# Shaping an antibody against a cysteine methyltransferase

The target was a cysteine methyltransferase, or possibly one domain of it. The site in question combined helical surfaces with neighbouring loops, and the binder was an antibody Fv with a heavy chain (HC) and a light chain (LC).

Target sequence: MIDKQRIYEILSQIPRGRVTTYKEVARLAGTRGYQAVGQIISANPNAPEVPCHRVVRSDGSLGGYAESAGGIPRKIELLTLEGVRVDAGKIADFERVRWHAG

Starting Fv: VH: EVQLVQSGAEVKKPGSSVKVSCKASGYTFTRNAMHWVRQAPGQGLEWIGEIITFSGTTNYNQKFKDRATLTVDKSTSTAYMELSSLRSEDTAVYYCARARYLKGSPYVADIWGQGTLVTVSS VL: DIQMTQSPSSVSASVGDRVTITCKASQGISIALAWYQQKPGKSPKLLIYAASKRPSGVPSRFSDSGSGTDFTLTISSLQPEDFATYFCQQIFGGTYTFGGGTKVEIK

In silico complex, binder last:
């Protein structure tokens, strides 16, 4: 059982200018249901203020962003405006900008 | 029409606390962030912090993090800023401002409250 | 924190004058800059965002140029209602800082 409210609370903790991964969000939520976590993140009704755009794949590639919220181009725009550089679909300086709770 | 209406002016003694309210109307309160900014007499603007109204998550200017507390009441669409251990240099007008991402934009304060004068004097 | 250096601190000008105000960031902030107008006794109002965009209702005489560290607000032909204090703000990363302000006064 994955608590959607817990997922959105975790997202809200990701600072502007930082990113984390789907795997890390899942770990913080106490689940290994990565696909389900990804679906919950994509269904975020309060984007971008609840910052689902700050979640990327473990290799630094962007992953998805809902078409209704503007798709991948909007995700890149939001990240760039927050000072996170995206090169060829991947987060530049990924380990430097990577956020870990706690 | 989007409005932010703040509580009235306050006179406080040093060492006490103040809690300023900011009631939002004309938009979905939980869709945006609320920022707090102050302006001492004759001075510029100073960012205190922000609160994500959906989750209650806060981010503070380091200068204020030990004394400022931002909260929201979703049921009344009201944001609050509490500042403790007041000193004379805290005398200022305190503003709330709705902050949101506009298309093609960083997070900006697009609607401001009228301001609340807080005077700290012995 | 990113420091914003705004200049001049004041300028005296006449109606019809071209006025320029500069804002310099202590590090690159891309286009993450906003400008606000504040009239005496009033709240700030958003004037420019994303270092170039005007909200609905802001006259075209207000423009901004720049990216990275150096930004310039221009009022191409000053009007009576433009006498106010102007602030830049960076919104890059996780903090927000304002420039010190520029008071535009009637000559």
């Amino acid at each position: 059982m994955i608590d959607k409210q817990r997922i959105y609370e975790i997202l809200s903790q990701i600072p502007r200018g930082r990113v984390t991964t789907y795997k890390e969000v899942a770990r913080l939520a106490g689940t290994r249901g990565y696909q389900a976590v990804g679906q919950i993140i994509s269904a975020n009704p309060n984007a971008p203020e609840v910052p689902c755009h700050r979640v990327v794949r473990s290799d630094g590639s962007l992953g998805g962003y809902a078409e209704s919220a503007g798709g991948i181009p909007r995700k890149i725009e939001l990240l760039t405006l927050e000072g996170v550089r995206v090169d060829a679909g991947k987060i530049a300086d990924f380990e430097r900008v990577r956020w870990h709770a706690g | 029409e989007v409005q932010l209406v703040q509580s009235g002016a306050e006179v406080k003694k040093p060492g006490s606390s103040v809690k300023v309210s900011c009631k939002a109307s004309g938009y979905t309160f939980t869709r945006n962030a609320m920022h707090w900014v102050r302006q001492a007499p004759g001075q510029g603007l100073e960012w205190i912090g922000e609160i994500i109204t959906f989750s209650g998550t806060t981010n503070y200017n380091q200068k204020f993090k030990d004394r400022a507390t931002l909260t929201v009441d979703k049921s009344t669409s009201t944001a609050y800023m509490e500042l403790s251990s007041l000193r004379s240099e805290d005398t200022a007008v305190y503003y709330c401002a709705r902050a949101r991402y506009l298309k093609g934009s960083p997070y900006v304060a697009d609607i401001w409250g009228q301001g609340t004068l807080v005077t700290v004097s012995s | 924190d990113i420091q914003m250096t705004q200049s001049p601190s004041s300028v005296s000008a006449s109606v019809g004058d071209r006025v320029t105000i500069t804002c310099k960031a202590s590090q690159g902030i891309s286009i993450a800059l906003a400008w606000y107008q504040q009239k005496p006794g009033k709240s700030p109002k958003l004037l420019i965002y994303a270092a170039s965009k005007r909200p609905s209702g802001v006259p075209s005489r207000f423009s901004d140029s720049g990216s990275g560290t150096d930004f310039t607000l221009t009022i191409s032909s000053l009007q009576p209602e433009d006498f106010a204090t102007y602030f830049c703000q960076q919104i890059f990363g996780g903090t927000y800082t304002f420039g010190g302000g520029t008071k535009v006064e009637i000559k």

Antibody residues carry HC or LC and are numbered sequentially along each chain; unprefixed residues belong to the target. All structures and changes in binding came from computation, with nothing measured. Each variant was built on the best design so far, called the baseline.

## 1. HC S55A / LC G94I

The starting Fv had no reliable pose, so contacts for HC S55 in CDR-H2 and LC G94 in CDR-L3 were unknown. Predicted affinity rose, and the pair entered the baseline. HC A55 rested against Q13, while LC I94 touched G17 and hydrogen-bonded to R16 through its backbone. Added nonpolar surface may have helped seat the loops.

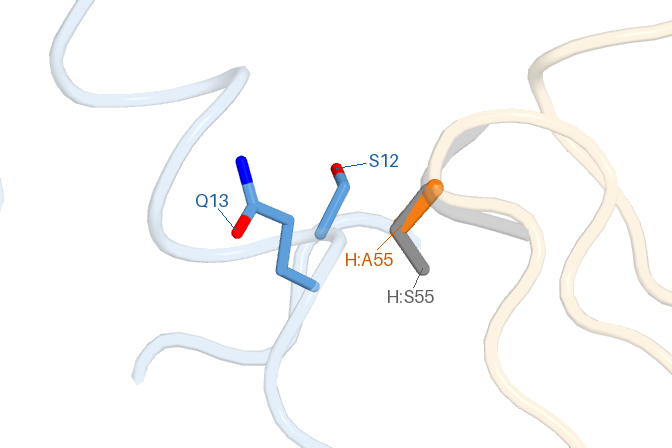
HC S55A near S12 and Q13, with the old binder laid onto the new pose (old side chain gray, new orange, target blue). Each close-up shows one of several predicted models, with close polar atoms joined by dashes; the description keeps to bonds found in a majority of the models.

## 2. HC A55Q / LC G93D

HC A55 touched Q13, and the LC G93 backbone hydrogen-bonded to R16 and the L81 backbone. The variant ranked far worse and was dropped. It had no dependable pose; either larger side chain might have crowded a close approach.

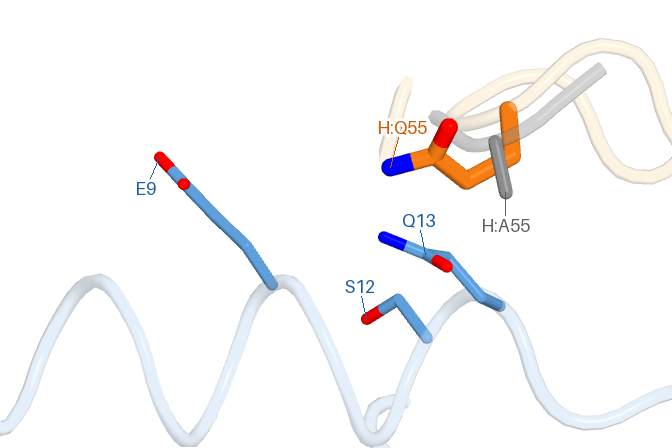
HC A55Q beside E9, S12 and Q13.

## 3. HC I52N / HC S105L

HC I52 in CDR-H2 only grazed S12, and HC S105 in CDR-H3 had no steady partner. The pair was predicted to be advantageous and was kept. HC N52 still grazed S12, while HC L105 met L81. Elsewhere, LC I94 gained packing against R16, and HC Y101 lost a hydrogen bond to R54. Hydrophobic contact between the leucines was a plausible benefit, though neither replacement was tested alone.

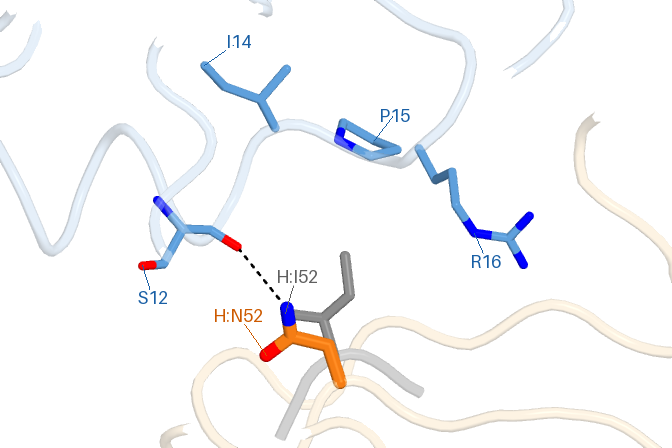
HC I52N with S12, I14, P15 and R16.

## 4. LC F92I / LC G93W

In CDR-L3, LC F92 lay across T80, L81 and G83, next to LC G93's backbone bonds with R16 and L81. Predicted affinity fell sharply, so the baseline stood. LC W93 kept those bonds and reached G83, but LC I92 touched only L81. Losing the broad phenyl ring, the glycine's flexibility, or both could explain the fall.

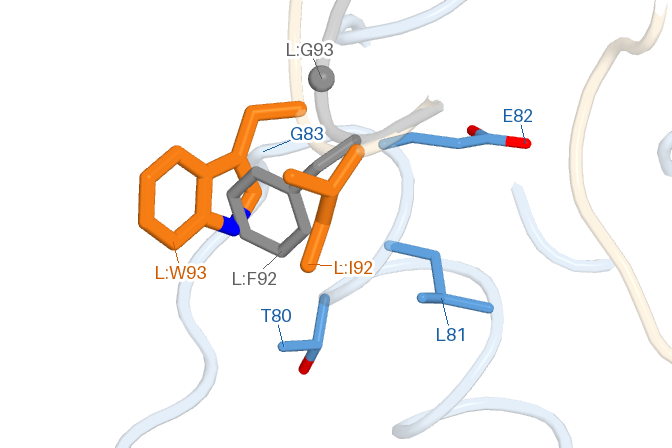
LC F92I / LC G93W beside T80, L81, E82 and G83.

## 5. LC I94G

This replacement restored the starting glycine where LC I94 packed against R16 and bonded to it through the backbone. It ranked far worse, and isoleucine stayed. The pose became uncertain. Glycine can form the same backbone bond, so isoleucine probably contributed packing or a stiffer loop.

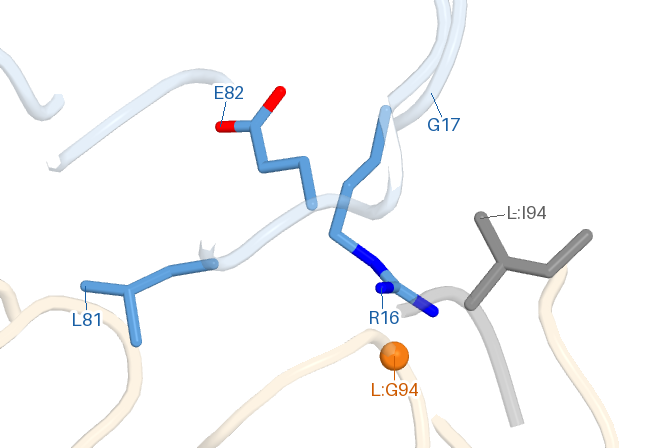
LC I94G with R16, G17, L81 and E82.

## 6. HC E50Y

HC E50 in CDR-H2 formed a salt bridge with R16. Tyrosine was predicted to be highly damaging and was rejected. No clear pose emerged, probably because a bulky neutral ring could not replace the negative charge facing the arginine.

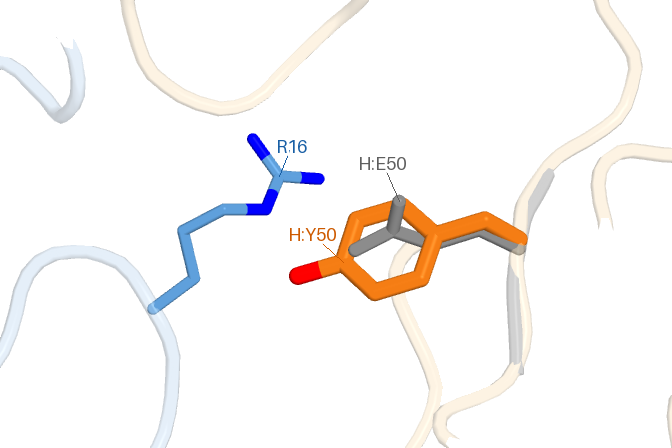
HC E50Y near R16, with the variant laid onto the earlier pose.

## 7. LC S30R

LC S30 in CDR-L1 made only glancing contact with L81. With arginine, predicted affinity rose, giving a new baseline. LC R30 leaned on T80, and HC R31 gained packing against N46. The longer side chain seemed to reach helical surface that serine could not.

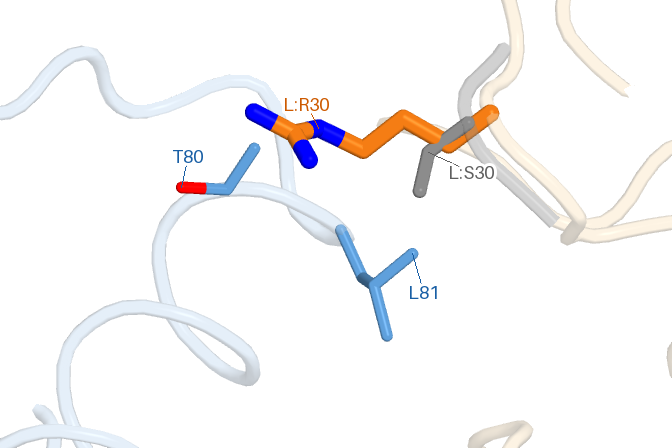
LC S30R beside T80 and L81.

## 8. HC F54Y

HC F54 in CDR-H2 covered the helical residues Y8, E9 and S12. Tyrosine was predicted to be tolerated, ranking about level, and the baseline kept phenylalanine. HC Y54 retained E9 and S12 but lost Y8, while HC T57 lost its hydrogen bond to the S12 backbone. An aromatic ring on this helix apparently mattered more than those particular contacts.

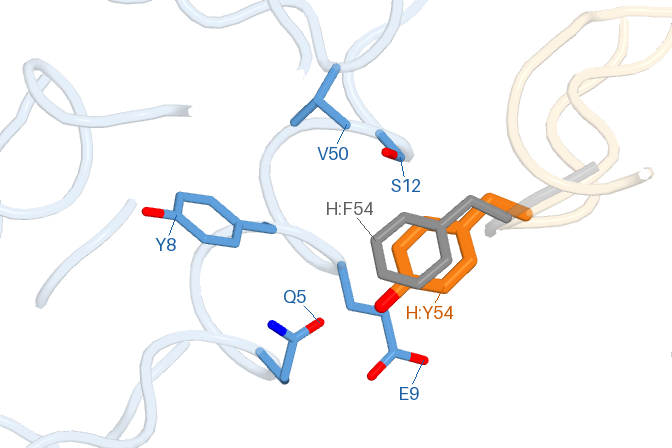
HC F54Y with Q5, Y8, E9, S12 and V50.

## 9. HC F54H / LC Y96Q

HC F54 sat on Y8, E9 and S12, while LC Y96 in CDR-L3 both packed against R16 and hydrogen-bonded to it. The combination ranked far worse and was discarded. Its placement was unreliable. Histidine offers less hydrophobic surface and glutamine has no ring to lay against arginine, so either could have been responsible.

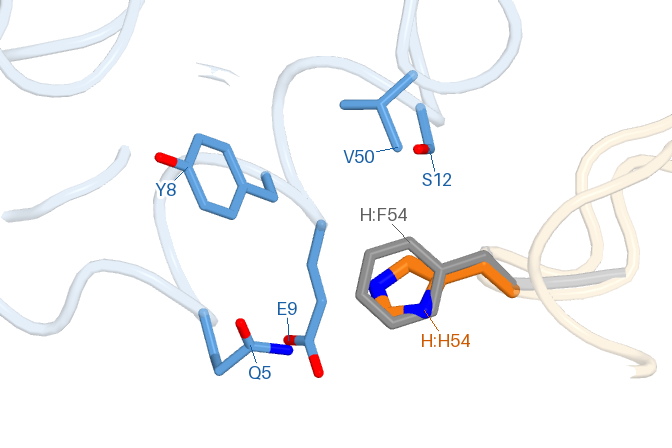
HC F54H near Y8, E9 and S12, with the variant laid onto the earlier pose.

## 10. HC R100K / LC G93R

HC R100 in CDR-H3 had no lasting target contact, whereas the LC G93 backbone bonded to R16 and L81. Predicted affinity fell steeply, and neither replacement was kept. The pose was unresolved. Like aspartate and tryptophan, arginine may have suited this glycine position poorly, but each came with a second replacement.

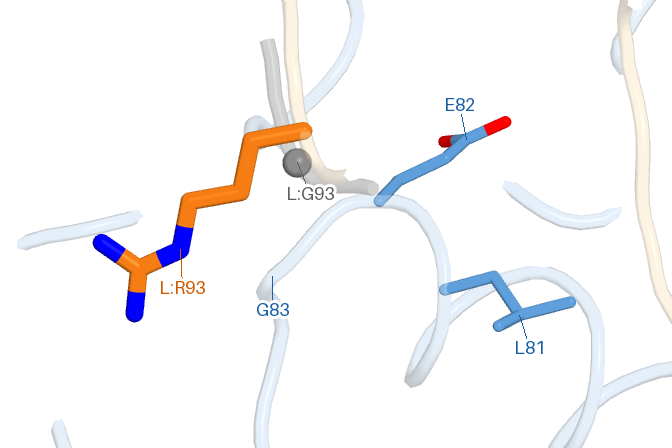
LC G93R beside L81, E82 and G83.

## 11. LC I94G / LC Y96F

Both original residues packed against R16 and hydrogen-bonded to it. Replacing them was predicted to be severely damaging, leaving the baseline unchanged. No trustworthy pose remained. LC I94G had been very costly alone, so the effect of removing the tyrosine hydroxyl could not be separated.

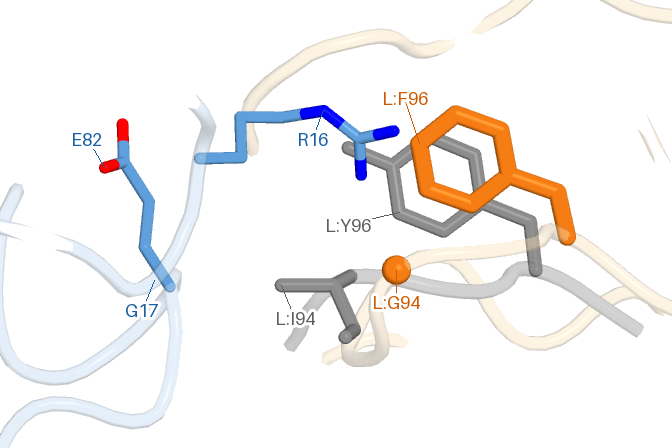
LC I94G / LC Y96F with R16, G17 and E82.

## 12. HC R31Y

HC R31 in CDR-H1 lay against N46 and hydrogen-bonded to it. The variant ranked worse, so arginine remained. HC Y31 preserved the packing without the bond, suggesting that this loop preferred a flexible hydrogen-bond donor.

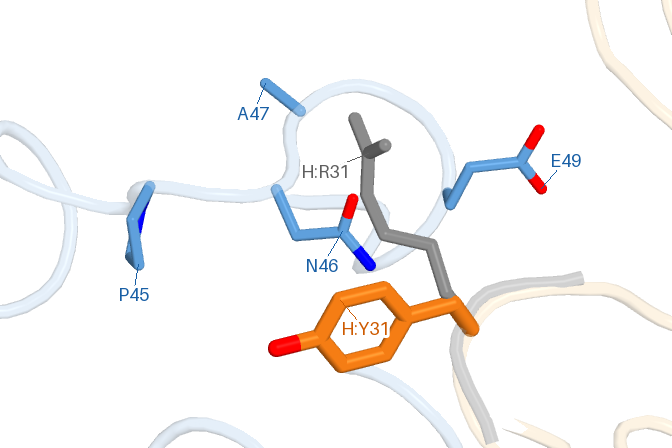
HC R31Y near P45, N46, A47 and E49.

## 13. HC F54R / HC N59E

Within CDR-H2, HC F54 contacted Y8, E9 and S12, and HC N59 brushed R16. Predicted affinity fell, and the pair was set aside. HC R54 touched S12 and V50, while HC E59 packed against R16 without a salt bridge. HC R31's packing on N46 and HC T57's bond to S12 disappeared. Losing the aromatic ring may have outweighed the new contacts.

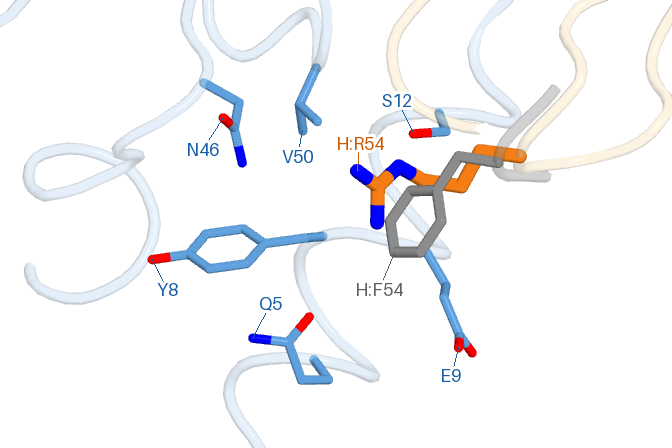
HC F54R with Y8, E9, S12, N46 and V50.

## 14. HC K103R / HC P106I

In CDR-H3, HC K103 lacked a stable contact and HC P106 rested on L81. This variant ranked better and became the baseline. HC I106 only skimmed L81, but the backbones of HC R103 and HC G104 now hydrogen-bonded to R74, which HC L105 also touched. HC N32 gained a hydrogen bond to E49, while HC T57 lost its bond to S12. Gains through backbones and neighbours suggested that the loop had resettled, although neither replacement could be credited alone.

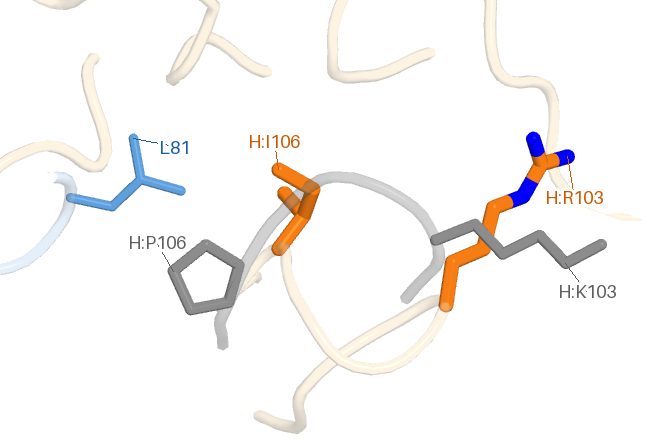
HC K103R / HC P106I with L81.

## 15. HC T57Y

HC T57 in CDR-H2 lightly touched S12 and Q13. Predicted affinity was essentially unchanged, and threonine stayed. HC Y57 met P15 and hydrogen-bonded to the R16 backbone, and HC R31 reached E49. However, HC F54 lost Y8 and HC A55 lost S12, so gains and losses may have cancelled.

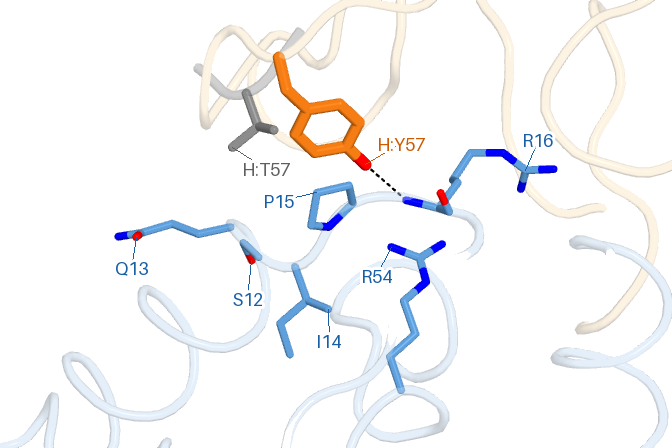
HC T57Y beside S12, Q13, P15 and R16.

## 16. HC Y101I

HC Y101 in CDR-H3 hydrogen-bonded to R16 and R54, nestled against P48, E49 and L78, and bonded to E49 through its backbone. Isoleucine ranked far worse and was not adopted. Only the P48 contact survived, and the contacts of HC N32 with E49, HC F54 with Y8 and HC A55 with S12 also vanished. A new hydrogen bond from HC Y107 to R54 apparently could not make up for the missing ring and hydroxyl.

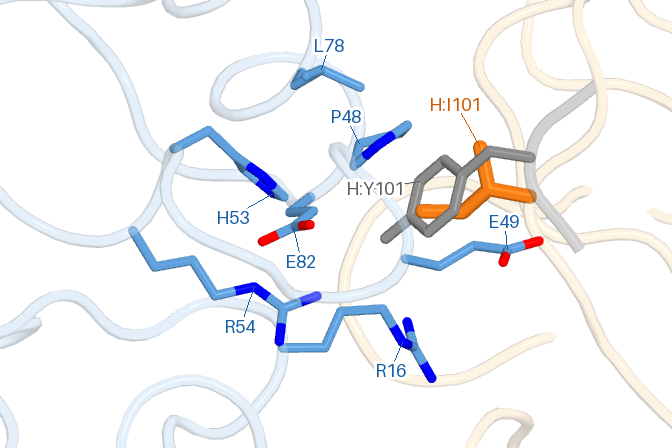
HC Y101I among R16, P48, E49, R54 and L78.

## What this target wants from a binder

The best design was variant 14, which ranked far better than the start and had a confidently modelled interface. It carried HC I52N/S55A/K103R/S105L/P106I and LC S30R/G94I.

Final Fv: VH: EVQLVQSGAEVKKPGSSVKVSCKASGYTFTRNAMHWVRQAPGQGLEWIGEINTFAGTTNYNQKFKDRATLTVDKSTSTAYMELSSLRSEDTAVYYCARARYLRGLIYVADIWGQGTLVTVSS VL: DIQMTQSPSSVSASVGDRVTITCKASQGIRIALAWYQQKPGKSPKLLIYAASKRPSGVPSRFSDSGSGTDFTLTISSLQPEDFATYFCQQIFGITYTFGGGTKVEIK

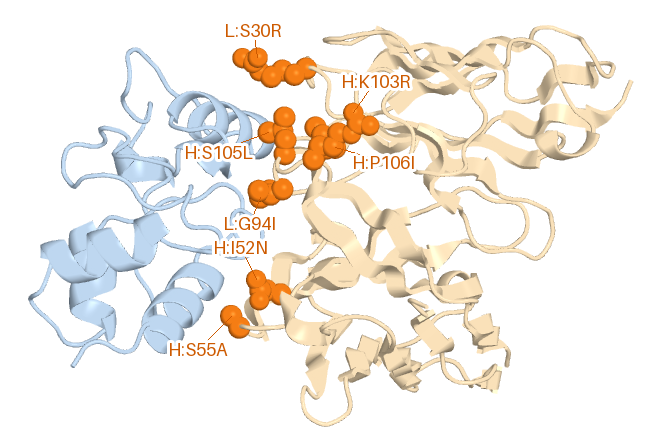
The final complex, with the target pale blue, the binder pale orange and side chains that differ from the start as orange spheres.

The predictions favored surrounding R16 with complementary chemistry: an acid at HC 50, tyrosines at HC 101, HC 107 and LC 96, and isoleucine at LC 94. HC Y101 also linked that cluster to P48, E49, R54 and L78.

Along the helix from R74 to L81, the favored design offered leucine at HC 105, arginine at LC 30, phenylalanine at LC 92, and backbone hydrogen bonds from CDR-H3 and LC G93. On the helix from Y8 to Q13, it placed an aromatic ring at HC 54, where phenylalanine and tyrosine ranked alike, beside a small alanine at HC 55. Near N46, arginine was preferred to tyrosine at HC 31.

The clearest things to avoid, each predicted to be very costly alone, were tyrosine in place of the acid at HC 50, isoleucine at HC 101 and glycine at LC 94. Enlarging LC G93 or putting histidine or arginine at HC 54 also looked unfavorable, though that evidence came only from paired replacements.